Mutating a minibinder against a Mesorhizobium hydantoinase B/oxoprolinase domain

The target is a hydantoinase B/oxoprolinase domain-containing protein from an unclassified Mesorhizobium.

Target sequence: MPGVPDEVIRACHDAIESAAAPFGATRVRVSSAGLVRQLSRDTISAPVEVSIDYVRQGSVETRQAPIKCELNATGSVIGLT

Starting binder: STRIIEFAFRDGDVYARIETIKEYDEDGNVIRTVEDVTKIPDPEEAFQDEEERQLYLEALREYERNQ

Folding the sequences together gives this model.
């Protein structure tokens, strides 16, 4: 099947949101940016584009970056690069 | 493309608006998936229209049922 599985996008989103929450993130948008790649027998990499809104000093700052979301065989995120 | 809006409680007491978008090619294959989650501290700010208000109320009732 094409694309990135929905459960992978959701897992990646939740991991990124957890990493960003201490910094005041109020909105996290994760979109698939390419095909999932097998890094090893037990590890995959999902390329995603991430946009995060932070509320700082009464205004919203938006930061965008490409991220590679790495998952283990159980579907847990083990790396964000 | 399809667009689905859901409302859910995350982390026990944080209400979230979850927008899921899927984009398709001409053959019907998904080529892009977007997960867009906004934390909502004020429930009155969660709604963009009446349909979303009803989705919120349903999610709230479900959350209260599972407490």
């Amino acid at each position: 099947m094409p694309g990135v599985p929905d459960e992978v996008i959701r897992a990646c989103h939740d991991a990124i949101e957890s990493a960003a929450a201490p910094f005041g993130a109020t909105r996290v948008r994760v979109s698939s940016a390419g095909l999932v790649r097998q890094l090893s027998r037990d590890t995959i990499s999902a390329p995603v584009e991430v946009s995060i809104d932070y509320v700082r000093q009464g205004s919203v700052e938006t930061r965008q970056a490409p991220i590679k979301c790495e998952l283990n065989a159980t579907g847990s995120v083990i790396g964000l690069t | 493309s399809t667009r689905i809006i859901e409302f859910a409680f995350r982390d026990g007491d944080v209400y979230a608006r979850i927008e899921t978008i899927k984009e398709y090619d001409e053959d019907g294959n998904v080529i892009r998936t977007v997960e867009d989650v906004t934390k909502i501290p004020d429930p009155e700010e969660a709604f963009q229209d009446e349909e979303e208000r009803q989705l919120y109320l349903e999610a709230l009732r479900e959350y209260e049922r599972n407490q």

All structures and effects on binding here are computed, not measured, and reflect how a structure prediction model rates each interface.

The first mutant, R10->Y + D36->Q, is predicted to bind far worse than the starting binder, which remains the template. Binder R10 has no stable target contact, whereas D36, on the binder's third strand, forms a salt bridge with target R27 and lies against target R29. The mutant cannot be placed reliably. Losing an acid beside two arginines is a plausible cause, though the mutations are not tested separately.

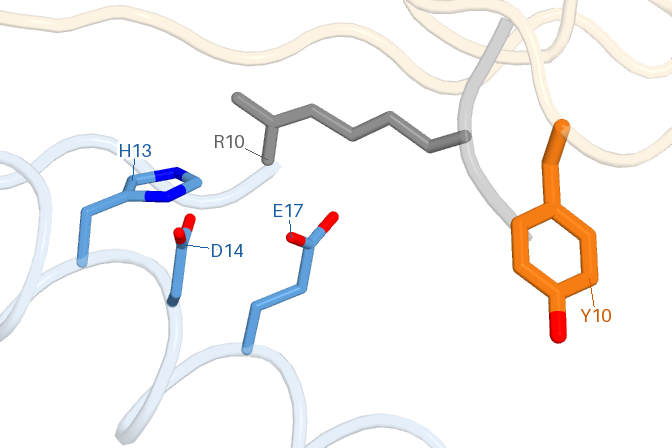
R10->Y overlaid on the template's pose near target H13, D14 and E17, with the old side chain gray, the new one orange and target residues blue. Only one of the repeated predictions is pictured each time, with dashes for its possible hydrogen bonds; the discussion ignores those that don't recur across predictions.

With T33->I, the modelled interface improves. Threonine at this third-strand position touches target I9 and hydrogen bonds to target S32. Isoleucine keeps those bonds and spreads over target V4, D6 and I9, while binder V30 gains a backbone hydrogen bond with target V4. The larger nonpolar side chain probably covers this partly hydrophobic patch better. This mutant becomes the template.

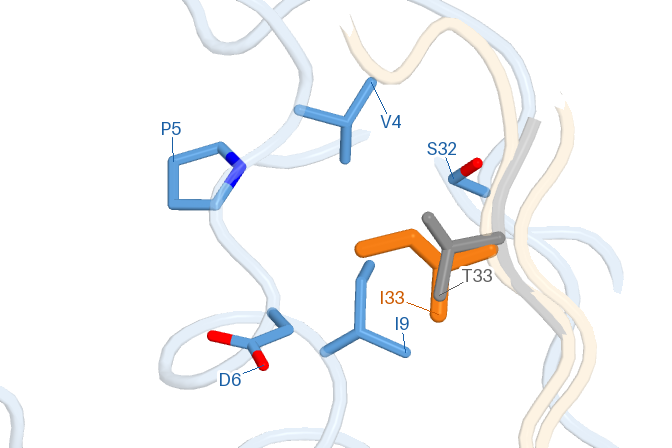
T33->I beside target V4, D6, I9 and S32.

Predicted affinity is much lower for N29->L + I33->L + V37->N, which has no dependable pose. In the template, binder loop residue N29 hydrogen bonds to the backbone of target M1, and V37 rests on target H13 while pairing with the backbone of target V28. Leucine has no side-chain hydrogen bonding, and asparagine suits strands less than valine, so several causes are possible.

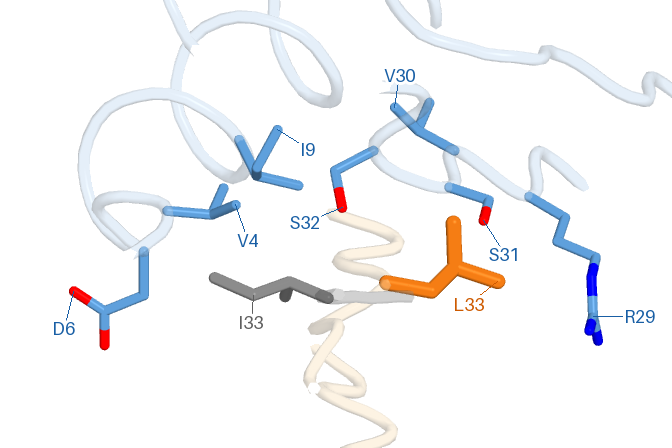
I33->L overlaid on the template's pose near target V4, D6, I9 and S32.

K22->L + R32->E + V34->A is computed to be highly unfavorable, and its placement is uncertain. It removes the salt bridge from K22, on the binder's second strand, to target D6, and shortens V34, which lies against target R29 and S31. It also replaces binder R32, which hydrogen bonds to target S31 but sits near the like charge of target R29. Any electrostatic relief there seems to be outweighed.

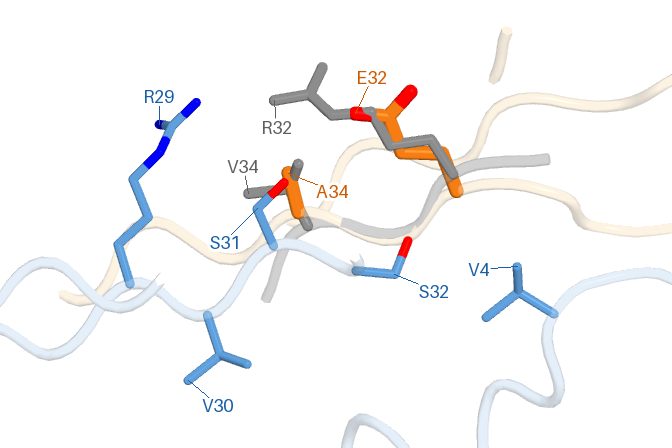
R32->E + V34->A overlaid on the template's pose near target R29, S31 and S32.

The modelled interface deteriorates sharply with I33->L + K39->R. Binder K39 had lain against target T26 and shared a backbone hydrogen bond with it, and now neither mutated position holds a lasting target contact. Both changes look conservative, but leucine lacks the beta branching that favors a strand, which may contribute.

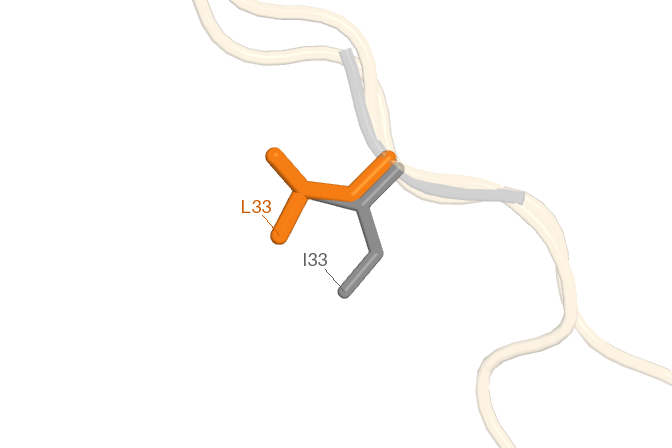
I33->L with the template laid onto the mutant's pose, where no target residue is close enough to draw.

R32->M + I33->V + V34->L is far inferior by the score. It alters three consecutive binder residues that meet target V4, D6, I9, R29, S31 and S32, and no convincing pose emerges. Hydrophobicity alone is apparently not enough along this stretch.

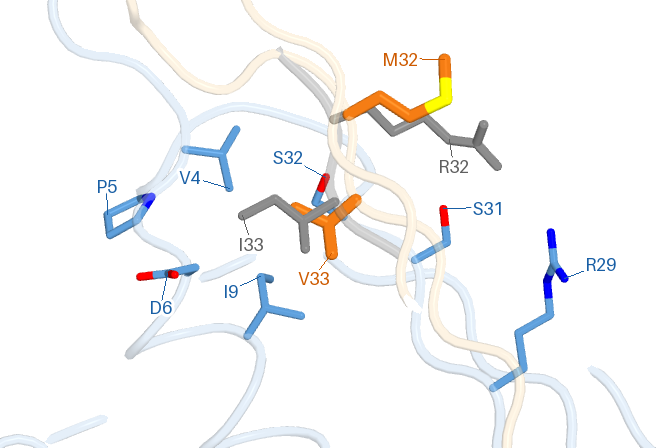
R32->M + I33->V overlaid on the template's pose near target V4, I9, R29 and S31.

A8->V + I33->E + L60->K is also predicted to bind much worse, with no trustworthy pose. Binder A8, in the first strand, and L60, in the helix, have no persistent target contacts, though they could affect folding. Glutamate at 33 would bring a negative charge to target V4, I9 and the acidic D6, a likely mismatch. The T33->I design is still the template.

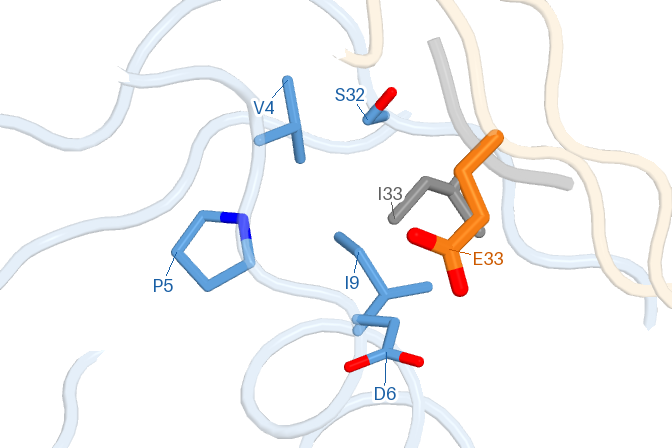
I33->E overlaid on the template's pose near target V4, D6 and I9.

For I33->S + E35->Y, predicted affinity is higher. Serine keeps the hydrogen bonds to target S32 but gives up the isoleucine's packing, and binder V30 loses its bond to target V4. At binder position 35, glutamate had formed a salt bridge with target R10 and touched target H13. Tyrosine instead lies across I9, R10 and H13 of that helix, and binder K39 gains a salt bridge with target E17. Broader coverage of the helix may more than repay the losses. Both mutations enter the template.

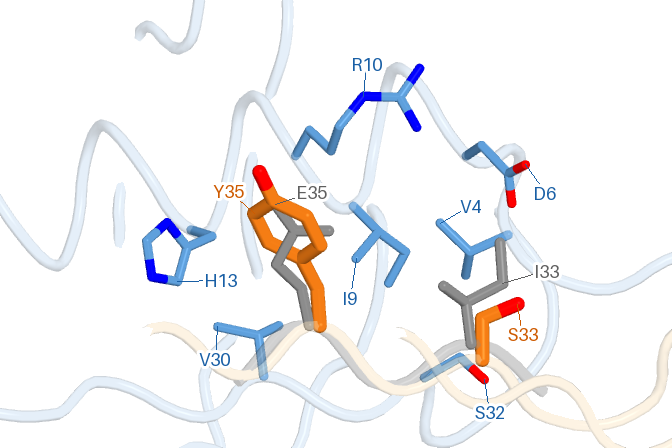
I33->S + E35->Y beside target I9, R10, H13 and S32.

Y35->V + T38->Y proves strongly unfavorable in the calculation. Valine reaches the same three helix residues and keeps the backbone bond to target V30. Binder T38 only grazed target T26 and R27, while tyrosine settles against R27, and binder K22 adds packing with target D6. These contacts do not explain the drop.

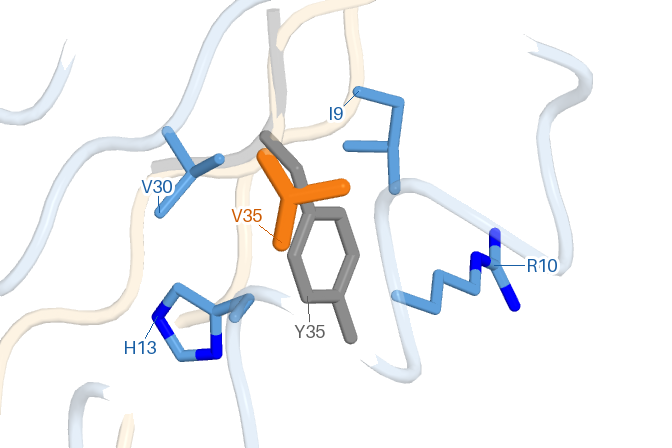
Y35->V beside target I9, R10, H13 and V30.

R32->L leaves predicted affinity about the same. The binder's positive charge near target R29 disappears, and leucine merely brushes target S31 and S32. The like-charge pairing therefore seems to cost little. The template keeps its arginine.

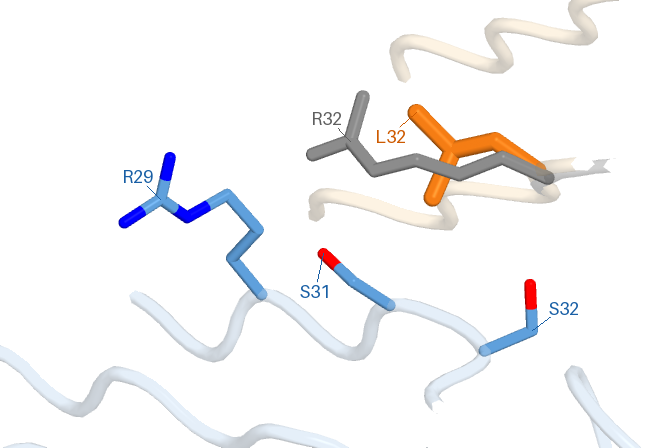
R32->L beside target R29, S31 and S32.

The mutant R32->D is inferior by the score. Aspartate hydrogen bonds to target S32, and binder T38 comes to rest on target R27, but no salt bridge forms with target R29. Aspartate's poor strand propensity may be the cost. Reversing a charge does not guarantee an ion pair.

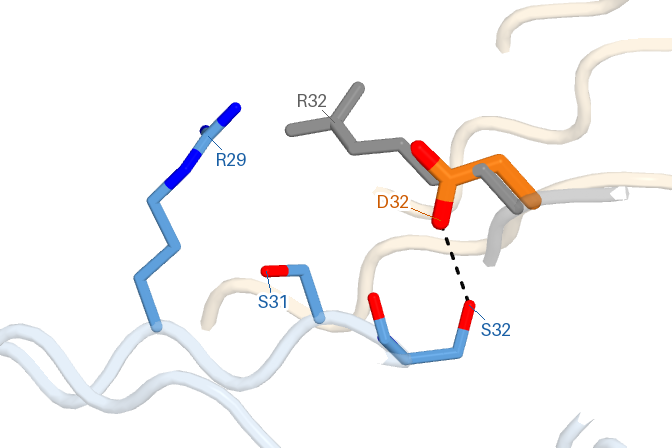
R32->D beside target R29, S31 and S32.

With R32->E + V37->I + K39->D, the modelled interface deteriorates greatly and the pose becomes unreliable. Binder K39's salt bridge partner, target E17, would now face another acid. That repulsion is one candidate cause, alongside extra bulk against target H13 and the acid at binder position 32.

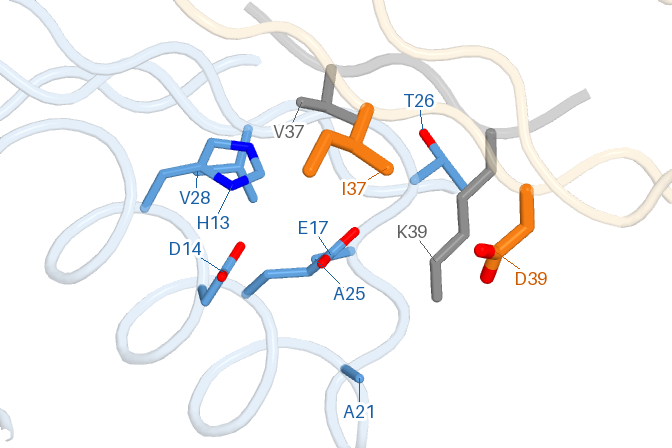
V37->I + K39->D near target H13, E17, T26 and V28.

Y35->K + V37->T is predicted to bind far worse and has no credible placement. Both binder positions had pressed against target H13. Lysine would put a positive charge near target R10, and threonine swaps one of valine's methyl groups for a hydroxyl, so this face probably prefers less polar partners.

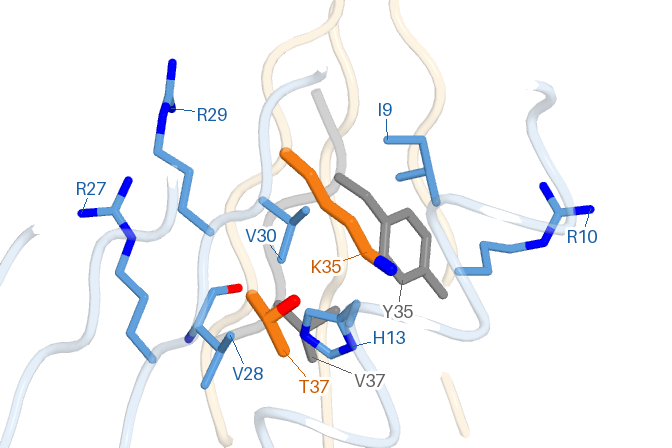
Y35->K + V37->T overlaid on the template's pose near target I9, R10, H13 and V28.

S33->T + K39->L is superior by the score. Threonine makes the same bonds to target S32 as serine. Leucine surrenders the salt bridge with target E17, keeps the backbone bond to target T26 and adds packing against that residue. Better strand propensity at 33 or nonpolar contact at 39 could be responsible. Both are carried into the template.

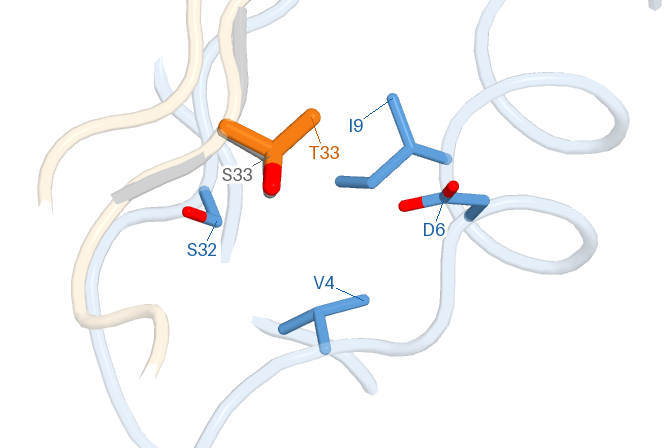
S33->T beside target V4, D6, I9 and S32.

Predicted affinity is far lower with R32->A + L39->E. Alanine loses the hydrogen bond that binder R32 makes to target S31 in this template and scarcely reaches target S32. Glutamate retains leucine's contacts with target T26, and binder T38 gains one with target R27. An acid near target E17 may be to blame, but the alanine cannot be ruled out.

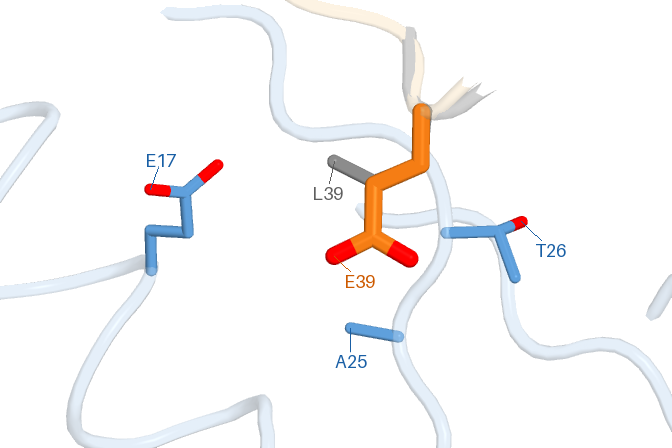
L39->E near target E17, A25 and T26.

K22->Q is computed to be unfavorable. The binder's salt bridge with target D6 becomes a neutral hydrogen bond. As the only mutation, it suggests that the positive charge itself is useful here.

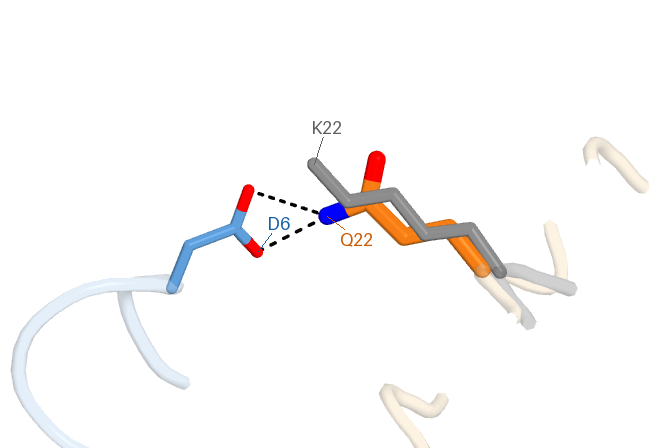
K22->Q beside target D6.

Applied to the current template, T33->I leaves the modelled interface essentially level and is not adopted. Isoleucine again covers target V4, D6 and I9, and binder N29 and V30 gain hydrogen bonds to the backbone of target M1 and V4. However, binder Y35 loses contact with target I9. The two large side chains may compete for it, which would explain why the earlier gain does not recur.

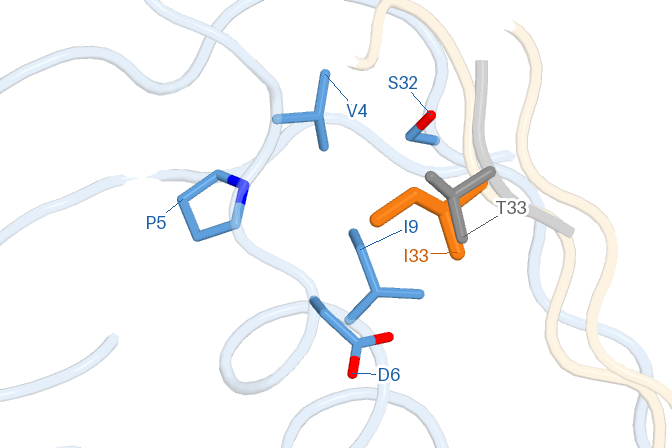
T33->I beside target V4, D6, I9 and S32.

The modelled interface improves with F7->Y + T33->I + Y35->I. Binder I33 covers target V4, D6 and I9, while I35 meets target I9, R10 and H13, so both now share I9. Binder K22 adds packing with target D6, and binder V30 bonds to the backbone of target V4. Since T33->I alone was neutral, the smaller neighbor at 35 may let it pay off. Position 7, in the binder's first strand, has no consistent target contact either way, but an indirect effect is possible. This becomes the template.

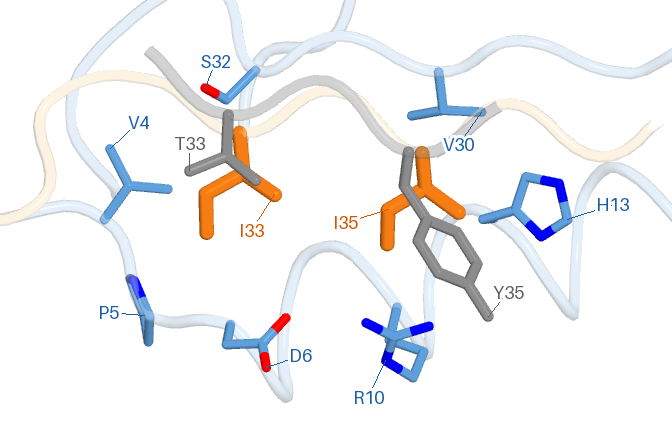
T33->I + Y35->I beside target V4, D6, R10, H13 and S32.

The mutant I35->W is predicted to bind worse. Tryptophan keeps contact with target R10 and H13 and the backbone bond to target V30, but loses target I9. Its ring is perhaps too bulky to sit well beside binder I33, and the template stays as it is.

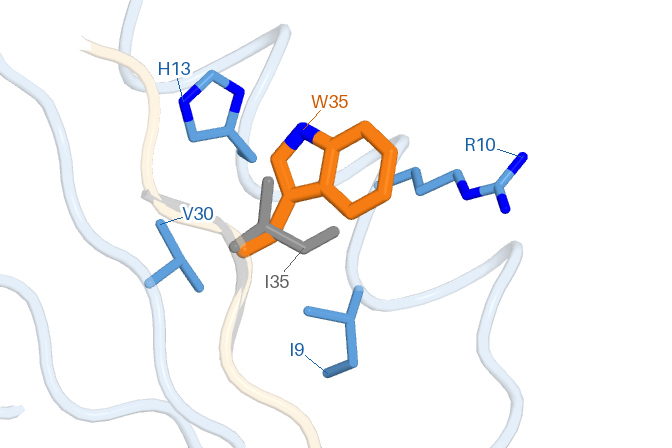
I35->W beside target I9, R10, H13 and V30.

The best design overall is the starting binder with F7->Y + T33->I + E35->I + K39->L. It is modelled with confidence and predicted to bind far better than the start.

Final binder: STRIIEYAFRDGDVYARIETIKEYDEDGNVIRIVIDVTLIPDPEEAFQDEEERQLYLEALREYERNQ

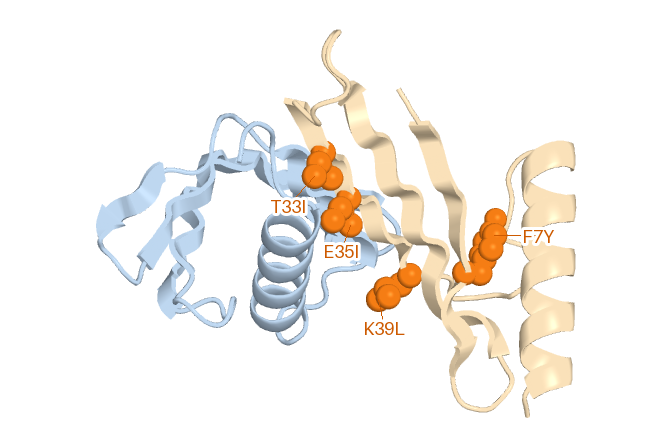
The final complex, with the target pale blue, the binder pale orange and the side chains that differ from the start shown as orange spheres.

The predictions favor a binder strand that pairs with the target's own, with backbone bonds from binder positions 33, 35, 37 and 39 to target S32, V30, V28 and T26. On one face they favor nonpolar side chains of moderate size: isoleucines at 33 and 35 over target V4, I9, R10 and H13, valine at 37 against target H13, and leucine at 39 against target T26. Positions 33 and 35 are best chosen together, since tyrosine at 35 does well beside a small neighbor. A positive charge at binder 22 is favored for target D6. Binder V34 against target R29 and S31, and D36 opposite target R27, appear worth keeping, although neither is changed alone.

The clearest things to avoid are glutamine at 22, aspartate at 32 and tryptophan at 35 beside I33, each computed to be unfavorable on its own. Acids at 33 or 39, leucine at 33, lysine at 35 and polar residues at 37 occur only in poorly ranked combinations, so the case against them is less certain.